# Side-chain replacements in a nanobody against a Flavobacterium DUF4878 domain-containing protein

Target: MKQLKLAALALVLSLSLSSCSGNGPEDTAKKFIEYTNQGKFSKAKELSTDKTAAMLGMAEGFAQGKMEEMKEKNKDVKVEITSSEVNEDKATVKFKLTGGENTSGSENQLNLVKVDGEWKVDMNKEGAR

Starting nanobody: DVQLVESGGGLVQPGGSLRLSCAASGRTFSTNPMGWFRQAPGKEREFVVAIDWDGETNDAVSLEGRFTISRDNAKNTVYLQINSLRPEDTAVYYCASLDYDFDTDPNFAKLRAYWGQGTLVTVSS

The two are predicted to dock like this:
Amino acid sequence: MKQLKLAALALVLSLSLSSCSGNGPEDTAKKFIEYTNQGKFSKAKELSTDKTAAMLGMAEGFAQGKMEEMKEKNKDVKVEITSSEVNEDKATVKFKLTGGENTSGSENQLNLVKVDGEWKVDMNKEGAR
Amino acid sequence: DVQLVESGGGLVQPGGSLRLSCAASGRTFSTNPMGWFRQAPGKEREFVVAIDWDGETNDAVSLEGRFTISRDNAKNTVYLQINSLRPEDTAVYYCASLDYDFDTDPNFAKLRAYWGQGTLVTVSS
């Protein structure tokens, strides 16, 4: 009868993760946190949905008397991406903040949505609560 | 549920004055900053003035002197006095509050913001 035959299937592993840096949800999330810590709210708004940009405008207004102290406290903060999950046009990016005076090292997350082919931070669908 | 409800908007003549109120409910805001923003037709919402928990105020430099915020923590209410009204002050005025600790974690992902529905101020001759 027929011989047992083990077929070695060579799997072609593609390791090109071209969306992991530059334009992916992880890079967008990292830049958003960096820009807000640097007081660069205009740049952070560009990475955000309209609703999140309005929240940043509120935060910028309330921070006016505290802006220079905030930037000094945050100058050494680093963003370390720990994981991300992408489901169609939505993403969740998990990260830690390290360095700086007030970082805890605890894991945090940002939610993102893809709008017109670009990832945008979508912080709070309940922002008007 | 938390609500911020603005009132006091309306039609006024140039040079007039108006007092807006923002009644908060669902929680107290005595330990939070409160503030006013406005959005003119076709423009982005812009910061007007804020008052911190300790009564210190900050206003937009371009509006200096015409917009005064105050708060009454016993009524969980904040006020905006607008003096010397000009046509360019025509906008929807929004009450706002921010629940975020700038001192403990430099992570704006934790920011919570509260907006009201807005009250319309129209300045025309």
């Amino acid at each position: 009868m027929k011989q047992l035959k083990l077929a070695a299937l060579a799997l072609v592993l593609s390791l090109s993760l071209s969306s992991c840096s530059g334009n992916g949800p992880e890079d967008t999330a990292k830049k958003f946190i960096e820009y807000t810590n640097q007081g660069k709210f205009s740049k952070a708004k560009e990475l955000s949905t309209d609703k999140t940009a309005a929240m940043l405008g509120m935060a910028e207004g309330f921070a006016q008397g505290k802006m220079e102290e905030m930037k000094e406290k945050n100058k050494d903060v680093k963003v370390e991406i720990t994981s991300s999950e992408v489901n169609e046009d939505k993403a969740t990016v998990k990260f830690k903040l390290t360095g700086g005076e007030n970082t805890s090292g605890s894991e945090n997350q940002l939610n993102l949505v893809k709008v017109d082919g670009e990832w945008k931070v979508d912080m709070n669908k309940e922002g008007a609560r | 549920d938390v609500q911020l409800v603005e009132s006091g908007g309306g039609l006024v003549q140039p040079g007039g004055s108006l007092r807006l109120s923002c009644a908060a409910s669902g929680r107290t805001f005595s330990t939070n900053p409160m503030g006013w923003f406005r959005q003119a037709p076709g423009k982005e919402r812009e910061f007007v003035v804020a008052i911190d928990w300790d009564g210190e105020t900050n206003d937009a430099v371009s509006l200096e002197g015409r917009f005064t915020i105050s708060r009454d923590n016993a009524k969980n209410t904040v006020y905006l006095q607008i003096n010397s009204l000009r046509p360019e002050d025509t906008a929807v005025y929004y009450c706002a509050s921010l629940d975020y600790d700038f001192d403990t974690d430099p992570n704006f992902a934790k920011l919570r913001a509260y907006w009201g529905q807005g009250t319309l101020v129209t300045v025309s001759s």

The site centres on a helical stretch of the target carrying Met55, Met58, Phe62 and Lys66, flanked by helix residues Thr36 and Asn37 and strand residues Phe95, Leu97 and Leu110. The nanobody meets it with CDR3, parts of the other loops and its framework.

All structures and effects described here come from computational prediction of the interface, not from measurement. Numbering is sequential along each chain. Each variant is built on the best design so far and compared with it, and replacements carry forward only where stated.

## Ala113→Val

Ala113 in CDR3 rests against target Met55 and Met58. With valine, the nanobody is predicted to bind much more weakly. No reliable pose emerges, so the cause is uncertain, though branching next to the backbone may fit poorly here.

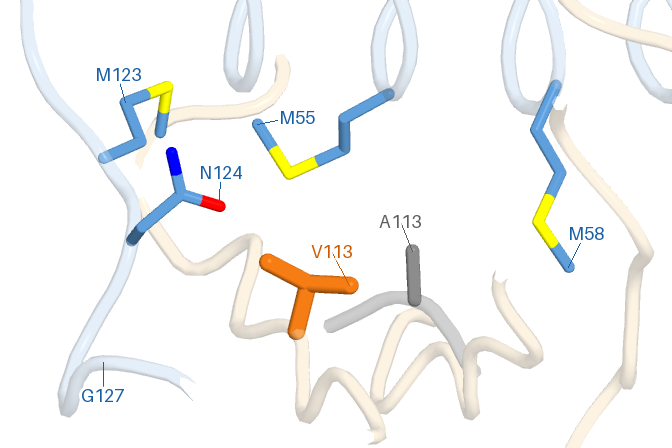
Ala113→Val near target Met55 and Met58, with the old side chain gray, the new one orange and target residues blue. Only one of the repeated predictions is pictured each time, with dashes for its possible hydrogen bonds; the discussion ignores those that don't recur across predictions.

## Phe102→Gly

The CDR3 residue Phe102 touches target Ala63. Predicted binding is weaker with glycine. It makes no stable contact, the pose shifts, and binder Pro106 loses its backbone hydrogen bond to target Asn37. The ring probably helps seat the loop.

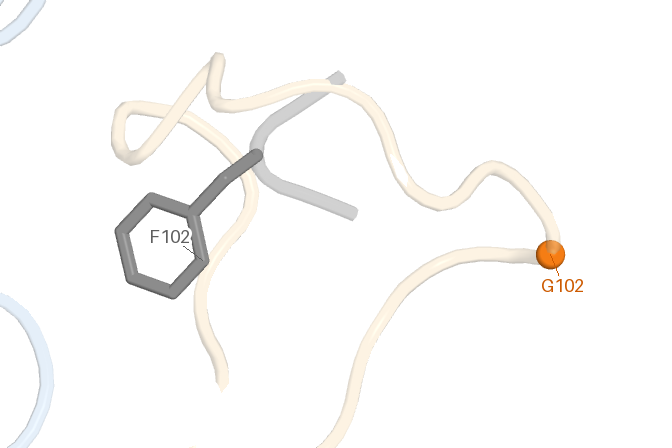
Phe102→Gly, with the old binder overlaid on the new pose and no target residue close enough to draw.

## Ala109→Tyr

Ala109, also in CDR3, sits against target Phe95 and Leu110. The tyrosine variant is predicted to bind more weakly. Its ring reaches target Phe95, Leu97 and Asn108 but leaves Leu110, and the hydrogen bond to target Asn37 disappears. The extra bulk may displace the loop.

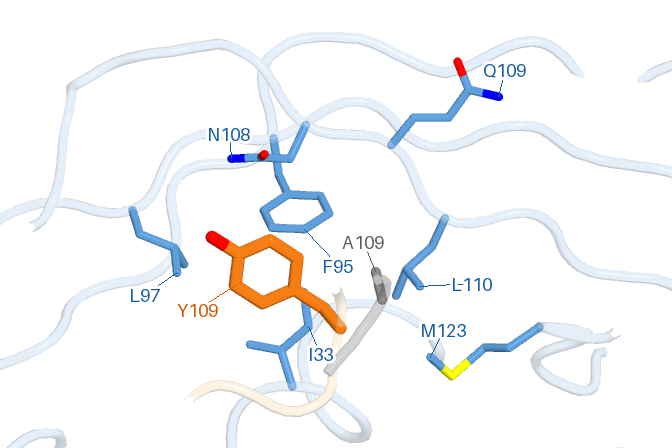
Ala109→Tyr among target Phe95, Leu97, Asn108 and Leu110.

## Ala113→Tyr

Tyrosine replaces the alanine beside target Met55 and Met58, and modelled binding weakens. The ring keeps Met55 but trades Met58 for Met123, while binder Phe102 and Pro106 lose contacts. A long, rigid side chain seems unable to settle between the original methionines.

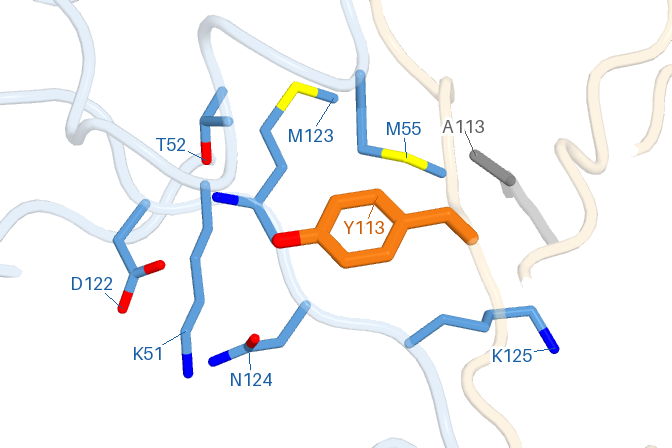
Ala113→Tyr beside target Met55 and Met123.

## Asp52→Gly

Asp52 in CDR2 forms a salt bridge with target Lys66. Glycine here is predicted to bind more weakly. Nothing replaces the bridge and some CDR3 contacts also go, suggesting that this position helps steady the wider interface.

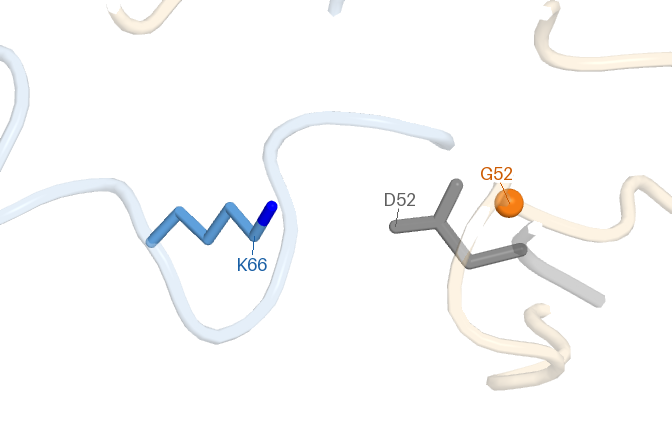
Asp52→Gly next to target Lys66.

## Asp52→Tyr

The same aspartate, paired with target Lys66, becomes tyrosine. This variant is predicted to bind more tightly and becomes the best design so far. Tyr52 lies against target Phe62, Gly65 and Lys66 and hydrogen-bonds to the backbone of Phe62 and Gly65, while binder Asp54 and Glu56 take over the charge pairing. Glycine leaves the helix backbone exposed, which likely suits a flat ring with a hydroxyl.

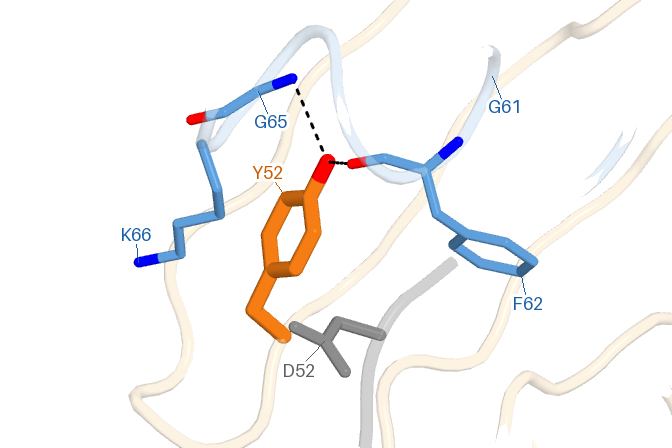
Asp52→Tyr against target Phe62, Gly65 and Lys66.

## Ala113→Leu

Leucine takes the place of the alanine touching target Met55 and Met58. Predicted binding is essentially unchanged, so alanine stays. Leucine keeps both methionines and adds target Phe62, but binder Ala96 and Leu98 lose Met58, which may cancel the gain.

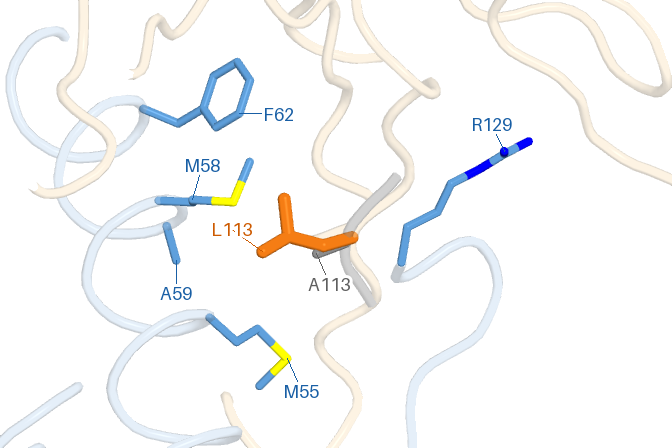
Ala113→Leu with target Met55, Met58 and Phe62.

## Trp53→Arg

Trp53 in CDR2 has no consistent contact with the target. With arginine, the nanobody is predicted to bind more tightly, and the replacement is carried forward. Arginine makes no stable contact either, and although binder Pro106 gains target Asn102, the contacts do not explain the improvement.

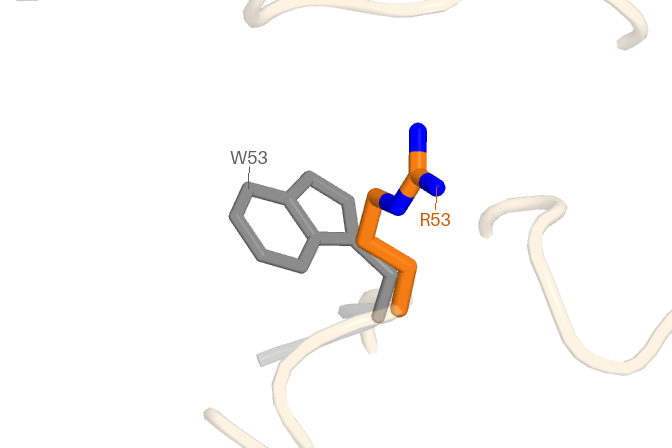
Trp53→Arg, with no target residue near enough to draw.

## Gly35→Tyr and Phe108→Ser

Gly35 in CDR1 grazes target Phe62, while Phe108 in CDR3 contacts target Thr36, Phe41, Ala59 and Met70. Replacing both sharply weakens predicted binding. There is no dependable pose to inspect. Crowding at position 35, lost nonpolar packing at 108, or both could be responsible.

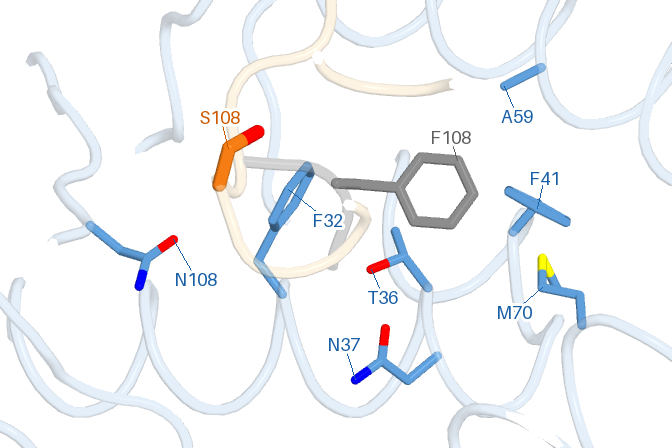
Phe108→Ser near target Thr36, Phe41, Ala59 and Met70, with the variant overlaid on the earlier design's pose.

## Asn107→Ile and Tyr114→His

In CDR3, Asn107 touches target Ile33 and Leu97 and hydrogen-bonds to Asn108, while Tyr114 lies on target Gly127 and Ala128. The double variant is predicted to bind more weakly. Isoleucine contacts target Asn37, Phe95 and Leu97 but cannot make the side-chain hydrogen bond, and histidine only brushes target Met58. Either loss may matter.

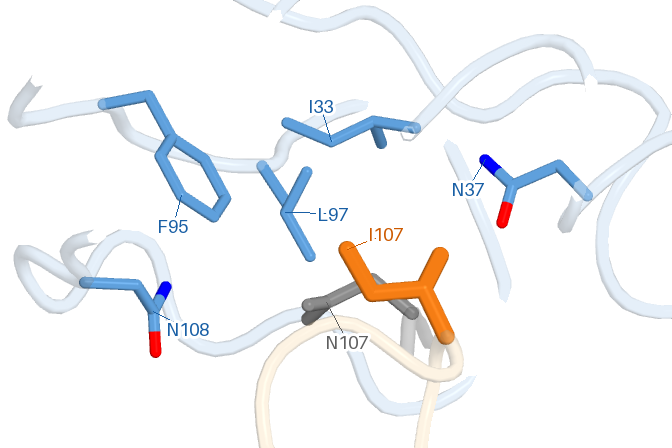
Asn107→Ile among target Asn37, Phe95, Leu97 and Asn108.

## Asn58→His and Phe108→Pro

Asn58 in CDR2 touches target Gly65, and Phe108 contacts target Thr36, Phe41, Ala59 and Met70. The variant is predicted to bind more tightly, and both replacements are kept. Histidine spans target Gln64 and Gly65, proline sits on target Ile33 and Thr36, and binder Asp103 gains a salt bridge to target Lys66. Broader helix coverage or a stiffer CDR3 could help, but the two effects cannot be separated.

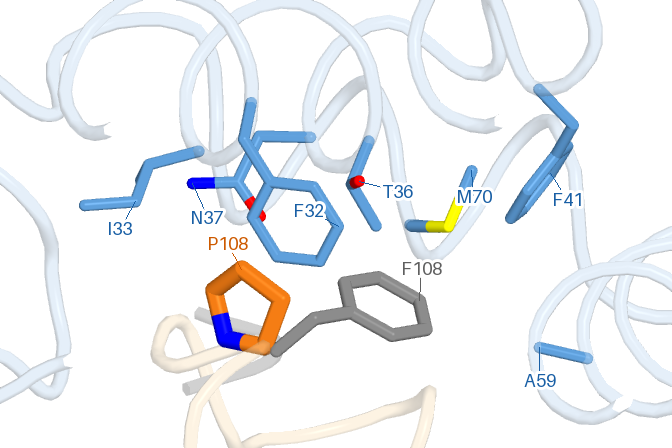
Phe108→Pro beside target Ile33, Thr36 and Phe41.

## Gly35→Phe and Pro106→His

Gly35 grazes target Phe62. Pro106 in CDR3 contacts target Leu97, Asn102 and Thr103, and its backbone bonds to Asn37. Predicted binding becomes far weaker. Histidine retains that bond and adds one to target Asn74, and phenylalanine reaches target Met58, but framework Phe37 and Phe47 lose contacts with the helix. Bulk at 35 may push the framework away, though losing proline could also contribute.

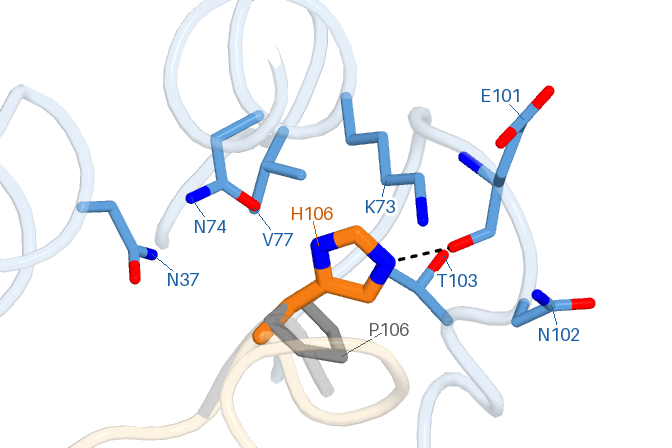
Pro106→His near target Asn37, Lys73, Asn74 and Val77.

## Gly35→Arg and Asp105→Glu

Gly35 lies at the edge of target Phe62, and Asp105 in CDR3 makes a backbone hydrogen bond to target Lys73. This pair is predicted to bind much more weakly. Arginine presses on target Met58 and Phe62, glutamate has no stable contact, and the same framework contacts vanish. That again suggests crowding at 35, without isolating it.

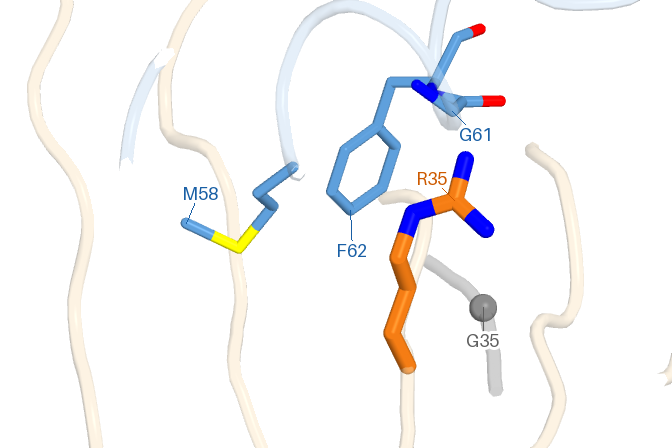
Gly35→Arg against target Met58, Gly61 and Phe62.

## Phe102→Ala

Phe102 now contacts target Phe62, Ala63, Lys66 and Met70, with a backbone hydrogen bond to Lys73. Alanine weakens predicted binding. It only skims target Met70 and Asn74, and binder Asp103 loses its salt bridge. As with glycine, a small residue apparently cannot fill this space or support the loop.

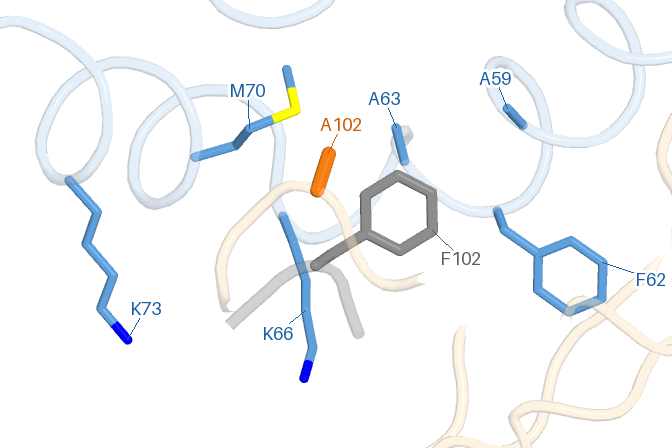
Phe102→Ala near target Phe62, Ala63, Lys66 and Met70.

## Ala113→Leu with Arg53, His58 and Pro108 present

Ala113 still touches target Met55 and Met58, and shares a backbone hydrogen bond with Gly127. With leucine, this design is predicted to bind more tightly and becomes the best design so far. Leucine again adds target Phe62, while binder Phe102 gains target Phe41 and Ala59. The same replacement was neutral earlier, so its benefit seems to depend on the intervening changes.

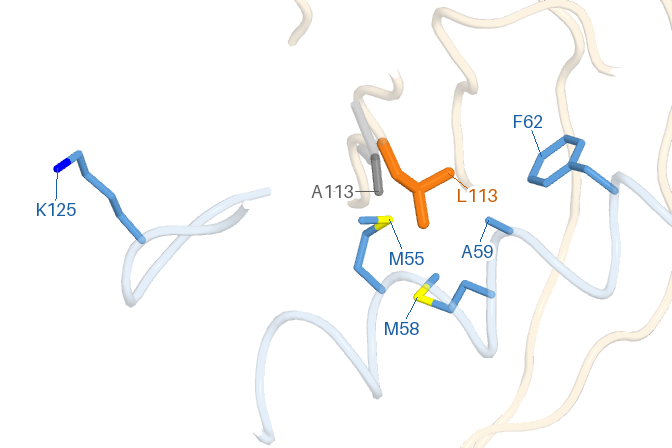
Ala113→Leu against target Met55, Met58 and Phe62.

## Gly35→Ser and Tyr114→Thr

Gly35 and Tyr114 lightly touch target Phe62 and Arg129, respectively. The computed result is much weaker binding. Serine meets Phe62, threonine has no stable contact, framework Trp115 loses target Ala128, and binder Asp103 approaches the like-charged target Glu69. These modest shifts do not clearly explain so large a drop, and either replacement could cause it.

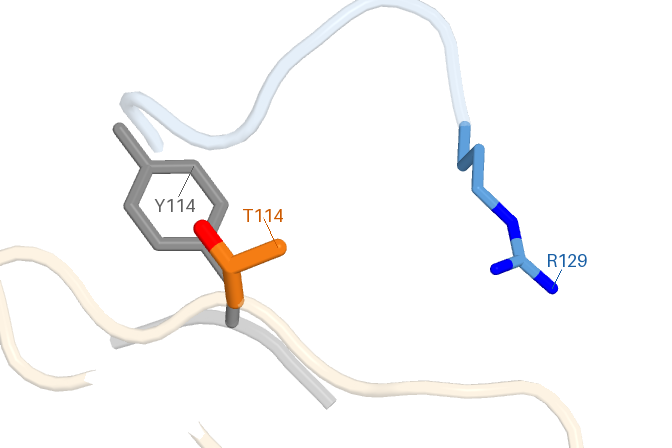
Tyr114→Thr near target Arg129.

## Tyr52→Leu

Tyr52 covers target Phe62, Gly65 and Lys66 and hydrogen-bonds to the helix backbone. The leucine variant is predicted to bind far more weakly. Leucine touches only Lys66, binder Asp54 loses its salt bridge, and binder His58 leaves the helix. Nonpolar bulk alone appears insufficient without the flat ring and hydroxyl.

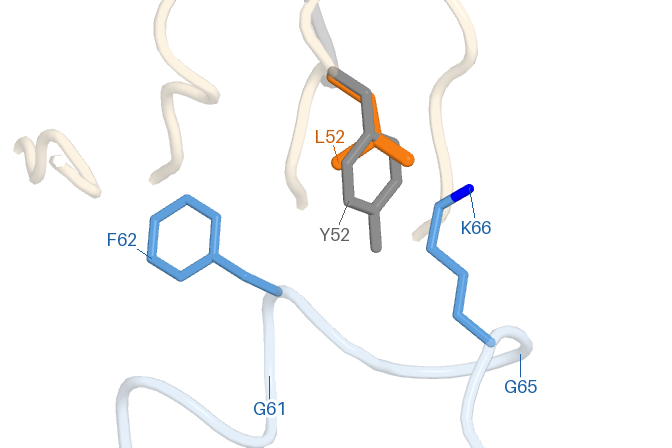
Tyr52→Leu beside target Phe62, Gly65 and Lys66.

## The resulting design

The best design overall carries Asp52→Tyr, Trp53→Arg, Asn58→His, Phe108→Pro and Ala113→Leu. It is predicted to bind much more tightly than the starting nanobody, with a confidently modelled interface.

Final nanobody: DVQLVESGGGLVQPGGSLRLSCAASGRTFSTNPMGWFRQAPGKEREFVVAIYRDGETHDAVSLEGRFTISRDNAKNTVYLQINSLRPEDTAVYYCASLDYDFDTDPNPAKLRLYWGQGTLVTVSS

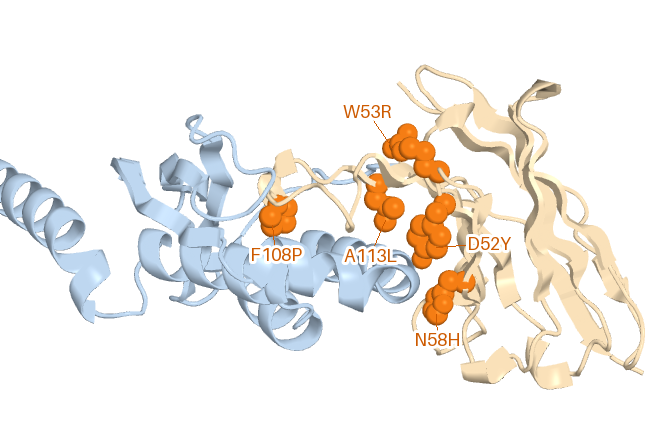
The final complex, with the target pale blue, the binder pale orange and the side chains that differ from the start as orange spheres.

## What this target wants from a binder

The predictions favor nonpolar coverage of target Met55, Met58 and Phe62, supplied by CDR3 and the framework. Binder position 113 suits flexible leucine, depending on the surrounding design, while valine and tyrosine fare poorly. Position 102 prefers phenylalanine to small residues, and 109 prefers alanine to tyrosine against the target's strands.

Around target Gly65, the predictions favor tyrosine at binder position 52 for both packing and backbone hydrogen bonding, with nearby acidic residues pairing with target Lys66. Acidic side chains are probably best kept away from target Glu69. Arg53 helps for unclear reasons, and His58 and Pro108 are supported only as a pair.

Binder Pro106 and Asn107 hydrogen-bond to target Asn37 and Asn108 and are reasonable to keep, as are Asp105 and Tyr114, though none was replaced alone. Gly35 deserves particular caution: every variant giving it a side chain is predicted to bind far more weakly, although each also carries a second replacement.